How does a binder cover a patch of oily side chains while also accommodating the polar backbone groups and charges around it? That is the problem posed by this site on the F subunit of a vacuolar H+-transporting two-sector ATPase from Gammaproteobacteria.

The target's sequence is: MSIPHYIGDADTAAALRLAGVQVYVPGEDEDAEALFQQRLAETDFLLLGTAFARRLPPQTLKAALQAGQPLVAVIPDVLGREDFIGESVRLRRELGWGSTT

We start from a three-helix minibinder of 93 residues: RERLEIFLRAVEAMKEMAKNLRKQAKKSDDEDAEEFEEAIDELLESVDKVLKVLKRFQKQGGDDDDEEDDMYEIFIEFIRDFIRNILKLVLLR

Predicted structure:
Amino acid sequence: MSIPHYIGDADTAAALRLAGVQVYVPGEDEDAEALFQQRLAETDFLLLGTAFARRLPPQTLKAALQAGQPLVAVIPDVLGREDFIGESVRLRRELGWGSTT
Amino acid sequence: RERLEIFLRAVEAMKEMAKNLRKQAKKSDDEDAEEFEEAIDELLESVDKVLKVLKRFQKQGGDDDDEEDDMYEIFIEFIRDFIRNILKLVLLR
Repeated sequence: MSIPHYIGDADTAAALRLAGVQVYVPGEDEDAEALFQQRLAETDFLLLGTAFARRLPPQTLKAALQAGQPLVAVIPDVLGREDFIGESVRLRRELGWGSTT
Repeated sequence: RERLEIFLRAVEAMKEMAKNLRKQAKKSDDEDAEEFEEAIDELLESVDKVLKVLKRFQKQGGDDDDEEDDMYEIFIEFIRDFIRNILKLVLLR
């Protein structure tokens, strides 16, 4: 099983590195699309910071999301924003898991 | 179908991420380690529930393509929420 990779900001990268994720913090002068394609070739599961995802051509990101191989997910801002535990409750309800219904 | 296998692999990867963080907390006597481990255990429980749901869909044979597309969107939201919760636990501790 390949480990997940992450491309984005340093603070998020540090947190995900503790979780065992291979992390990359690109410089402003790095080619975002080239880095993205390179990481896609090296993992089954690629996470993107929101700021980094905005640097990609929209068609490039959309194509990767539609392909689903490898799986790509864009991580929203985490600090000072919203209570995400409540959002997980909504997902649980829509899938019917977490209760016997 | 091939999408369900990819989702299952991603959920397994998220389970490993949570286990790695739990290992880090056990090695540390940080003031937040016990609360951190409890929150991680809650995330692991959520991951196991998602695994059960995905396996049920795989077992049903998926005779509705529209249902599979809806499941994809819901699963992506779960991934985002899972990662967001991990980041809150690590960055805000």

All structures and binding effects here are computed, not measured, and may be mistaken. The binder's first helix lies against target Ala19, Phe45 and Gln69, and its third against target Leu16, Leu71 and Val78. Each trial edits the running best binder, which changes only when a variant beats it.

Do leucine 21 to isoleucine, lysine 49 to glutamate and asparagine 85 to aspartate strengthen or weaken the complex?

Result: Neither, by prediction, so the starting design stays. Ile21 covers target Leu18 and Ala19 as leucine does. Glu49, in the second helix, removes a like charge near target Arg92 but loses contact with target Trp97, effects that may cancel.

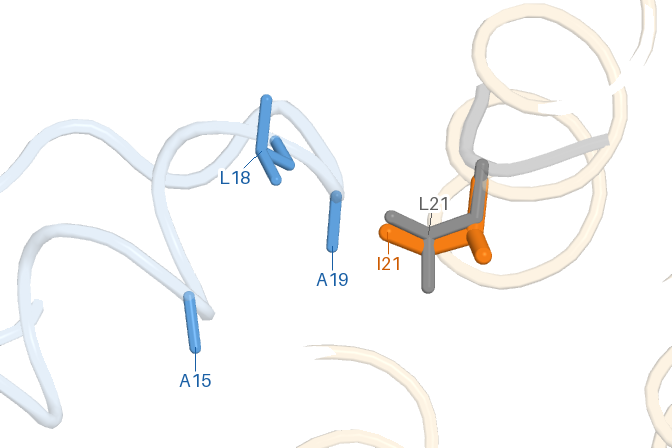
Leucine 21 to isoleucine beside target Leu18 and Ala19, with the old side chain gray, the new orange and the target blue. These views use one predicted model apiece and draw its polar contacts as dashes; some don't hold up in repeat predictions, and the text doesn't count them.

What is your best estimate for methionine 71 to phenylalanine, tyrosine 72 to arginine and lysine 88 to leucine: stronger, weaker or preserved binding?

Result: Stronger, by the computed estimate, and these third-helix edits carry forward. Leu88 keeps lysine's contact with target Val78, a natural partner for leucine. Yet hydrogen bonds to the backbone of target Leu65 and Glu82 disappear, and Phe71 has no steady partner, so the contacts leave the gain unexplained.

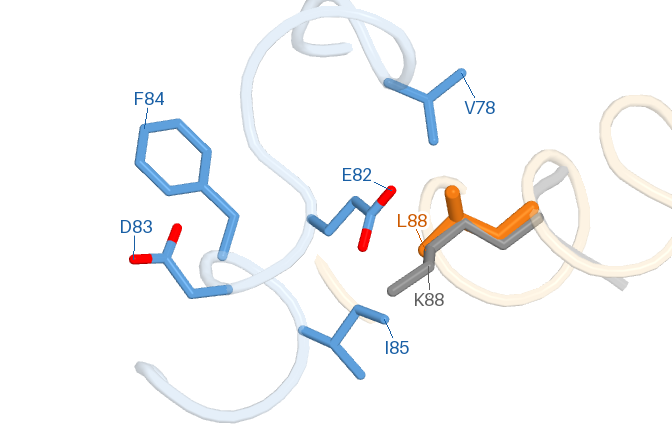
Lysine 88 to leucine near target Val78, Glu82 and Phe84.

Which way does binding move with glutamate 77 to aspartate, arginine 80 to threonine and aspartate 81 to proline?

Result: Sharply downward, in the prediction. Asp77 gains a salt bridge to target Arg92 and Thr80 still meets target Pro76, but the binder shifts and its Ile83 leaves target Leu47. Proline, lacking a backbone amide hydrogen, may distort the third helix.

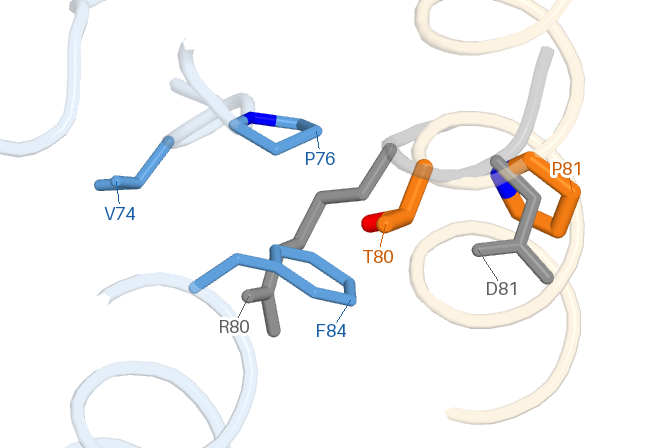
Arginine 80 to threonine and aspartate 81 to proline near target Pro76 and Phe84.

Would methionine 17 to tryptophan, valine 50 to tyrosine and arginine 80 to threonine make the binder better?

Result: Probably not; it looks far worse, and no reliable complex is predicted. In the running best, flexible Met17 fits against target Ala19 and Val21, where a broad, rigid ring may lack room.

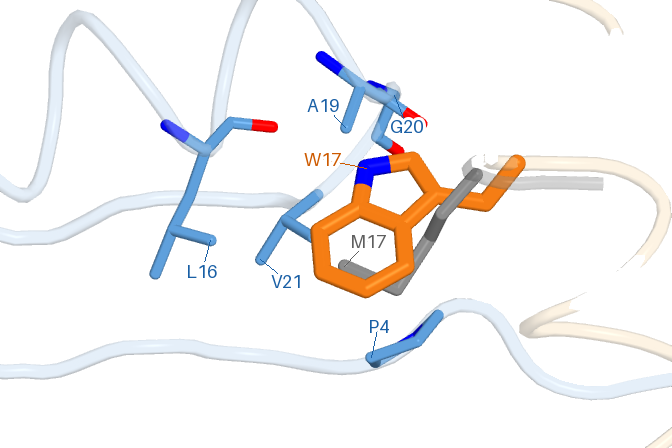
Methionine 17 to tryptophan, overlaid near target Ala19 and Val21.

Do valine 53 to alanine, phenylalanine 57 to threonine and glutamate 77 to tyrosine compromise binding relative to the running best, match it or improve it?

Result: They compromise predicted binding. None of the replaced residues steadily touches the target, and Tyr77 only grazes target Arg90. Binder Arg80 loses target Pro76, and the smaller second-helix residues may also loosen the binder's own fold.

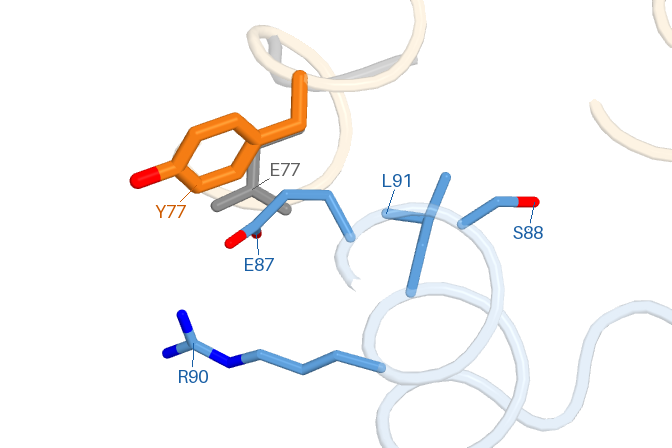
Glutamate 77 to tyrosine near target Arg90 and Leu91.

Is the effect of phenylalanine 75 to valine, isoleucine 76 to glutamine and isoleucine 79 to alanine on affinity positive, negative or null?

Result: Positive, as modelled, making this the running best. Gln76 retains contact with target Leu71 and adds hydrogen bonds to the backbone of target Leu65 and Val72, which isoleucine's side chain cannot make. Val75 and Ala79 still reach target Leu71 and Phe45, respectively, while binder Arg3 gains a hydrogen bond to target Ala67. Smaller side chains may let the helices settle closer, though no edit can be credited alone.

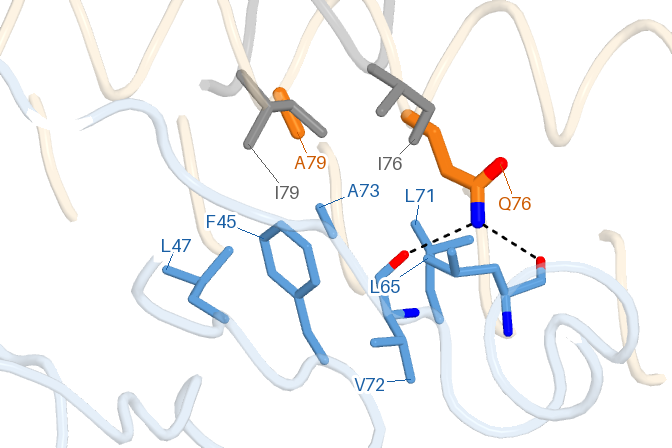
Isoleucine 76 to glutamine and isoleucine 79 to alanine near target Phe45, Leu65 and Val72.

Do alanine 10 to tyrosine, leucine 21 to methionine and leucine 92 to phenylalanine strengthen or weaken the complex?

Result: They are predicted to weaken it greatly, leaving the binder's placement uncertain. Ala10 sits directly against target Phe45, so a ring replacing its methyl group could push the first helix away.

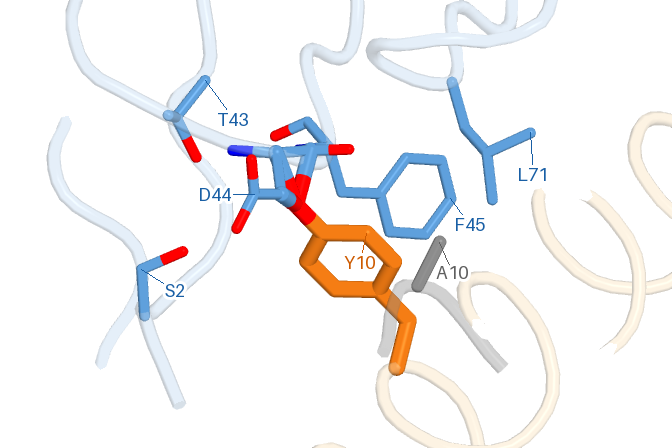
Alanine 10 to tyrosine beside target Asp44 and Phe45.

Would you estimate that arginine 3 to lysine, glutamine 76 to tyrosine and leucine 91 to phenylalanine strengthen, weaken or preserve binding?

Result: They weaken it, by this prediction. Lys3 loses the hydrogen bond to target Ala67, and Tyr76 those to target Leu65 and Val72. Phe91 adds contact with target Leu79, apparently too little to replace that hold on the backbone.

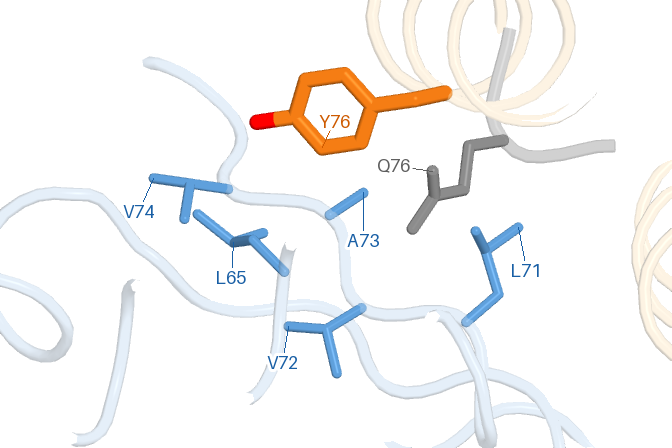
Glutamine 76 to tyrosine near target Leu65, Val72 and Ala73.

In which direction, if any, do arginine 9 to tryptophan, methionine 14 to phenylalanine and leucine 21 to asparagine move binding?

Result: Steeply downward, as computed, with no trustworthy arrangement to inspect. Tryptophan cannot reproduce Arg9's salt bridge to target Asp44, Phe14 may crowd target Phe45, and polar Asn21 seems ill suited to target Leu18.

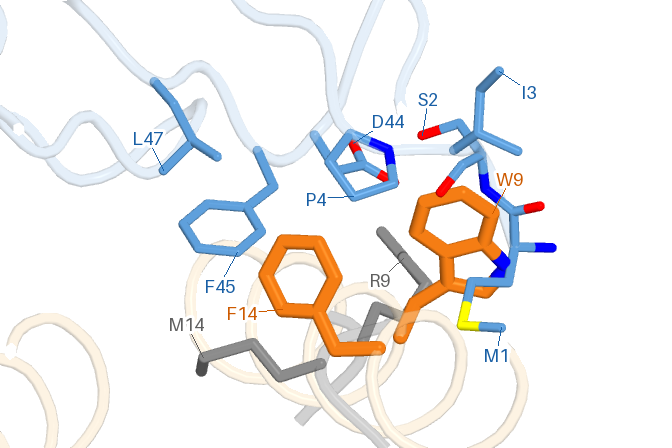
Arginine 9 to tryptophan and methionine 14 to phenylalanine, overlaid near target Asp44 and Phe45.

Would asparagine 20 to leucine, phenylalanine 78 to leucine and arginine 80 to leucine improve the binder?

Result: Probably not; it is predicted to be much worse and cannot be placed with confidence. Leucine offers neither Asn20's amide, which can bond to the backbone of target Ala19, nor Phe78's ring, which rests against target Trp97. Either loss could matter.

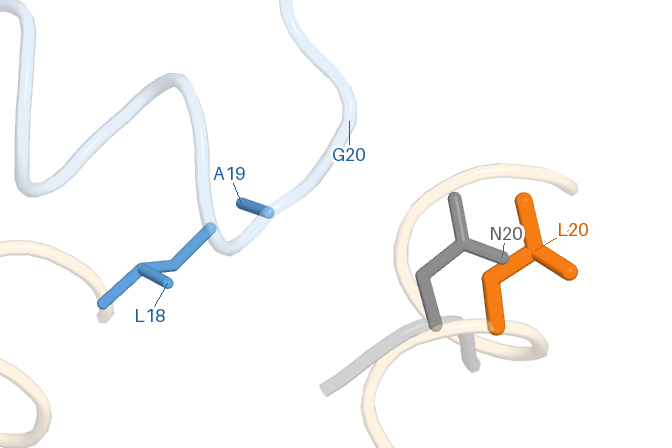
Asparagine 20 to leucine beside target Leu18 and Ala19.

Do arginine 3 to aspartate, isoleucine 6 to valine and leucine 88 to glutamate compromise, match or improve on the running best's binding?

Result: They severely compromise modelled binding. Val6 keeps target Gln69 and adds neighbouring contacts, but short Asp3 loses the bond to target Ala67, and Glu88 finds no steady partner. A carboxylate cannot donate hydrogen bonds as arginine does, which may contribute.

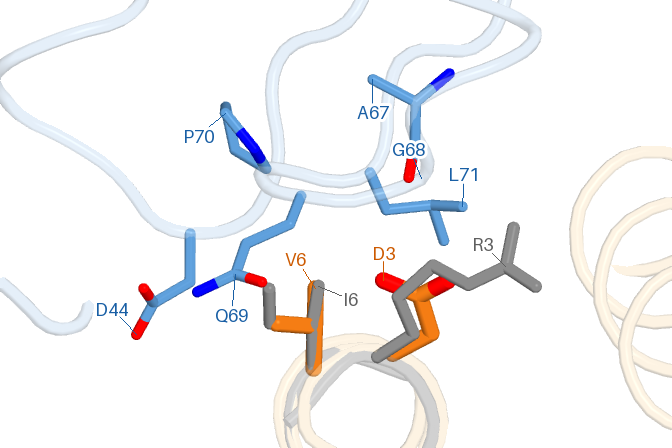
Isoleucine 6 to valine and arginine 3 to aspartate near target Ala67 and Gln69.

Do alanine 10 to leucine, methionine 14 to glutamate and glutamine 76 to tyrosine have a positive, negative or null effect on affinity?

Result: Strongly negative, by prediction, and no dependable complex emerges. Ala10 and Met14 both lie on target Phe45, where added bulk and charge are plausibly costly. Gln76's hydrogen-bonding amide is removed too.

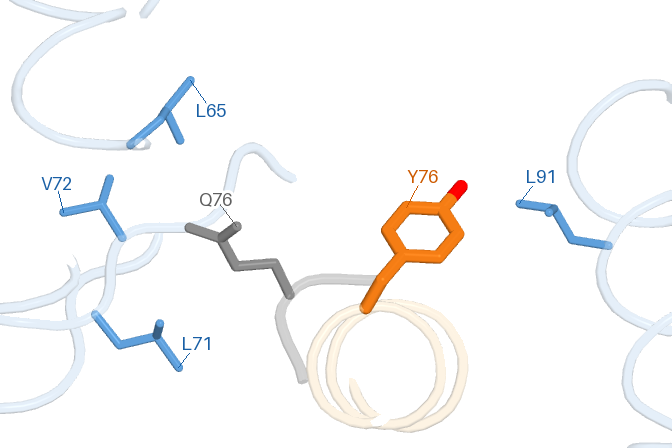
Glutamine 76 to tyrosine, overlaid near target Leu65 and Val72.

Is the complex strengthened or weakened by arginine 9 to lysine, phenylalanine 78 to leucine and asparagine 85 to leucine?

Result: Greatly weakened, as modelled, with its geometry left in doubt. Lysine keeps the charge that pairs with target Asp44, and Asn85 has no steady contact to lose. Suspicion falls on removing Phe78 from target Trp97, although this trial does not isolate it.

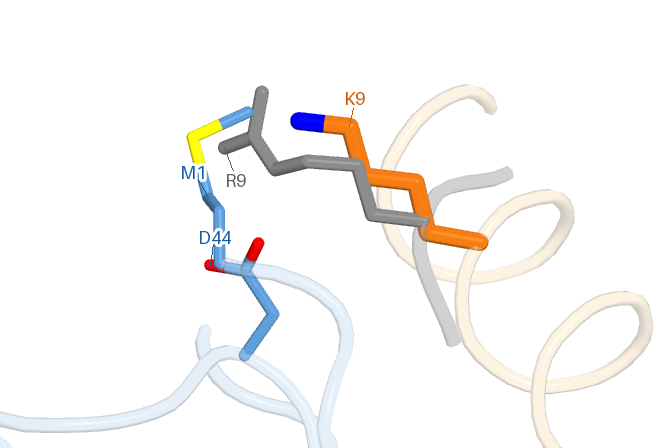
Arginine 9 to lysine near target Met1 and Asp44.

What is your estimate for glutamate 16 to leucine, asparagine 85 to threonine and leucine 87 to isoleucine: is binding strengthened, weakened or preserved?

Result: Much weakened, by the computed estimate. Ile87 keeps target Thr12 and Val78 but loses target Leu16. Threonine and isoleucine both branch near the backbone and together may strain the third helix; the contacts alone hardly explain so large a drop.

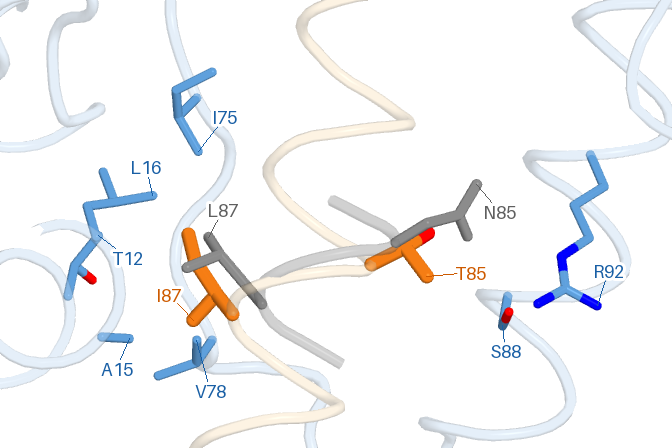
Leucine 87 to isoleucine and asparagine 85 to threonine near target Thr12, Leu16 and Val78.

Which way does binding go with phenylalanine 78 to glutamine, alanine 79 to valine and leucine 92 to isoleucine?

Result: Downward, in the prediction. Gln78 only brushes target Trp97. Val79 adds target Ala73, but binder Met14 and Val75 lose target Phe45 and Leu71, respectively, suggesting that the extra bulk displaces its neighbours.

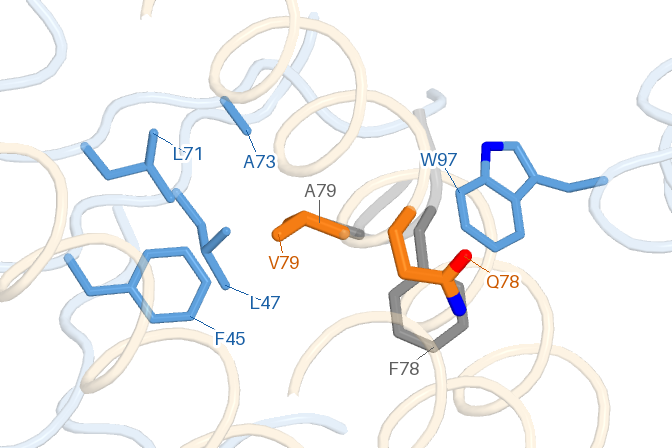
Alanine 79 to valine and phenylalanine 78 to glutamine near target Phe45, Ala73 and Trp97.

Would alanine 13 to methionine, arginine 72 to serine and phenylalanine 78 to methionine make a better binder?

Result: Probably not; predicted binding is far worse. In the current running best, Arg72 hydrogen-bonds to the backbone of target Leu65 and Gln66. Ser72 loses these bonds, and Met78 loses target Trp97. Met13 spreads from target Pro4 to Phe45, evidently without compensating.

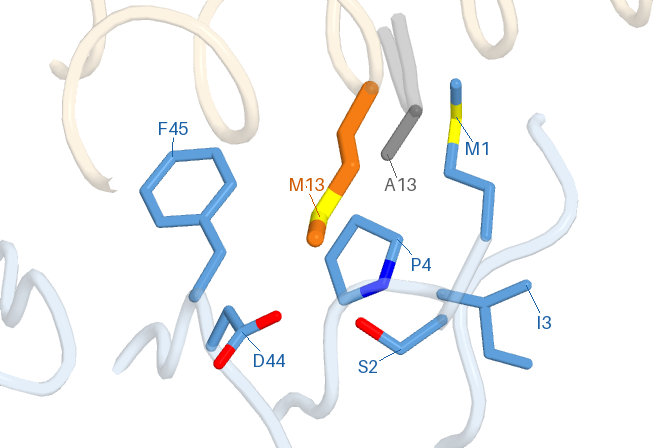
Alanine 13 to methionine near target Pro4, Asp44 and Phe45.

Do isoleucine 83 to valine, leucine 87 to valine and valine 90 to alanine compromise binding, improve it or match the running best?

Result: They roughly match it, as predicted, and are not kept. Val83 still meets target Leu16, Leu47 and Ile75, and Ala90 still meets target Ala15. Val87, unlike Ile87, retains target Leu16, so branching there seems tolerable in itself.

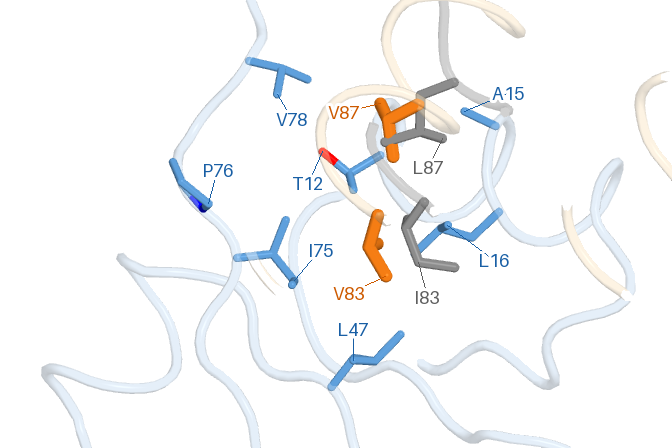
Leucine 87 to valine and isoleucine 83 to valine near target Leu16, Leu47 and Ile75.

Is the effect on affinity positive, negative or null for asparagine 20 to tyrosine, phenylalanine 78 to tyrosine and arginine 84 to isoleucine?

Result: Heavily negative, as computed, without a credible binding arrangement. The original residues contact target Ala19, Trp97 and Pro76, respectively. Because separate patches change together, we cannot tell which is responsible.

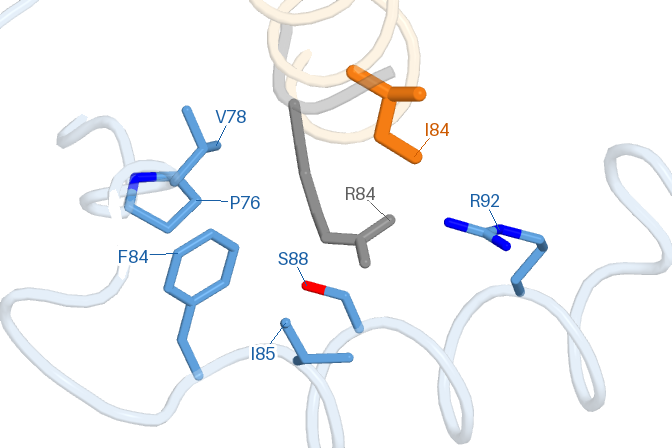
Arginine 84 to isoleucine, overlaid near target Pro76 and Phe84.

Do arginine 9 to proline, arginine 84 to threonine and leucine 87 to valine strengthen or weaken the complex?

Result: They are expected to weaken it. Pro9 touches target Asp44 without a salt bridge and may bend the first helix, whose Arg3 loses target Ala67 and Gln69. Thr84 trades target Pro76 for target Phe84. Val87 keeps its partners and seems the least likely cause.

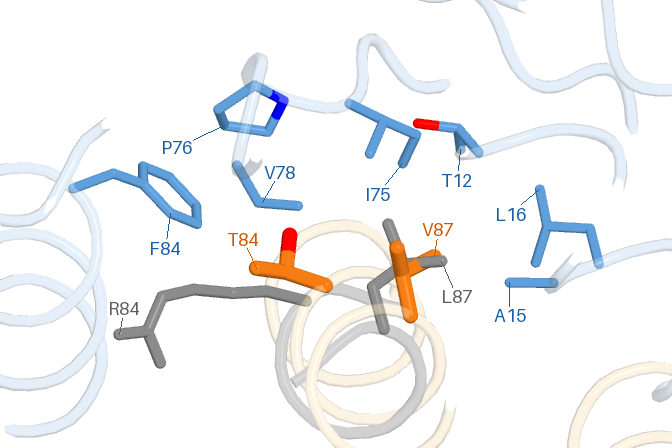
Leucine 87 to valine and arginine 84 to threonine near target Leu16, Pro76 and Phe84.

The overall best carries Phe71, Arg72 and Leu88 from the second trial, and Val75, Gln76 and Ala79 from the sixth. It is predicted to bind far better than the start, with moderate confidence in its interface.

Its sequence is: RERLEIFLRAVEAMKEMAKNLRKQAKKSDDEDAEEFEEAIDELLESVDKVLKVLKRFQKQGGDDDDEEDDFREIVQEFARDFIRNILLLVLLR

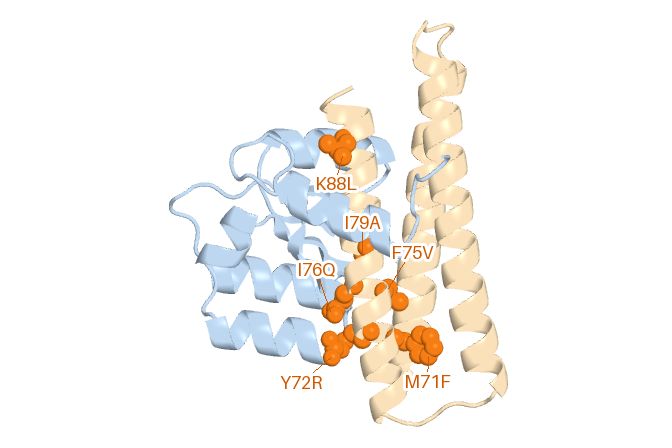
The final complex, with the target pale blue, the binder pale orange and side chains that differ from the start as orange spheres.

What, then, does this target want? The predictions favor a compact, nonpolar centre: small binder residues at 10 and 79 and methionine at 14 against target Phe45, valine at 75 against target Leu71, and aliphatic residues at 83 and 87 around target Leu16, where valines appear acceptable. They also favor binder Phe78 against target Trp97, since every variant replacing it fares worse.

Around that centre, they favor hydrogen-bond donors that reach the target's backbone, namely binder Arg3, Asn20, Arg72 and Gln76, along with Arg9 opposite target Asp44. They disfavor bulk or charge against target Phe45, proline within the helices, and giving up those polar contacts for extra packing. Because the edits come in groups, each preference remains an inference.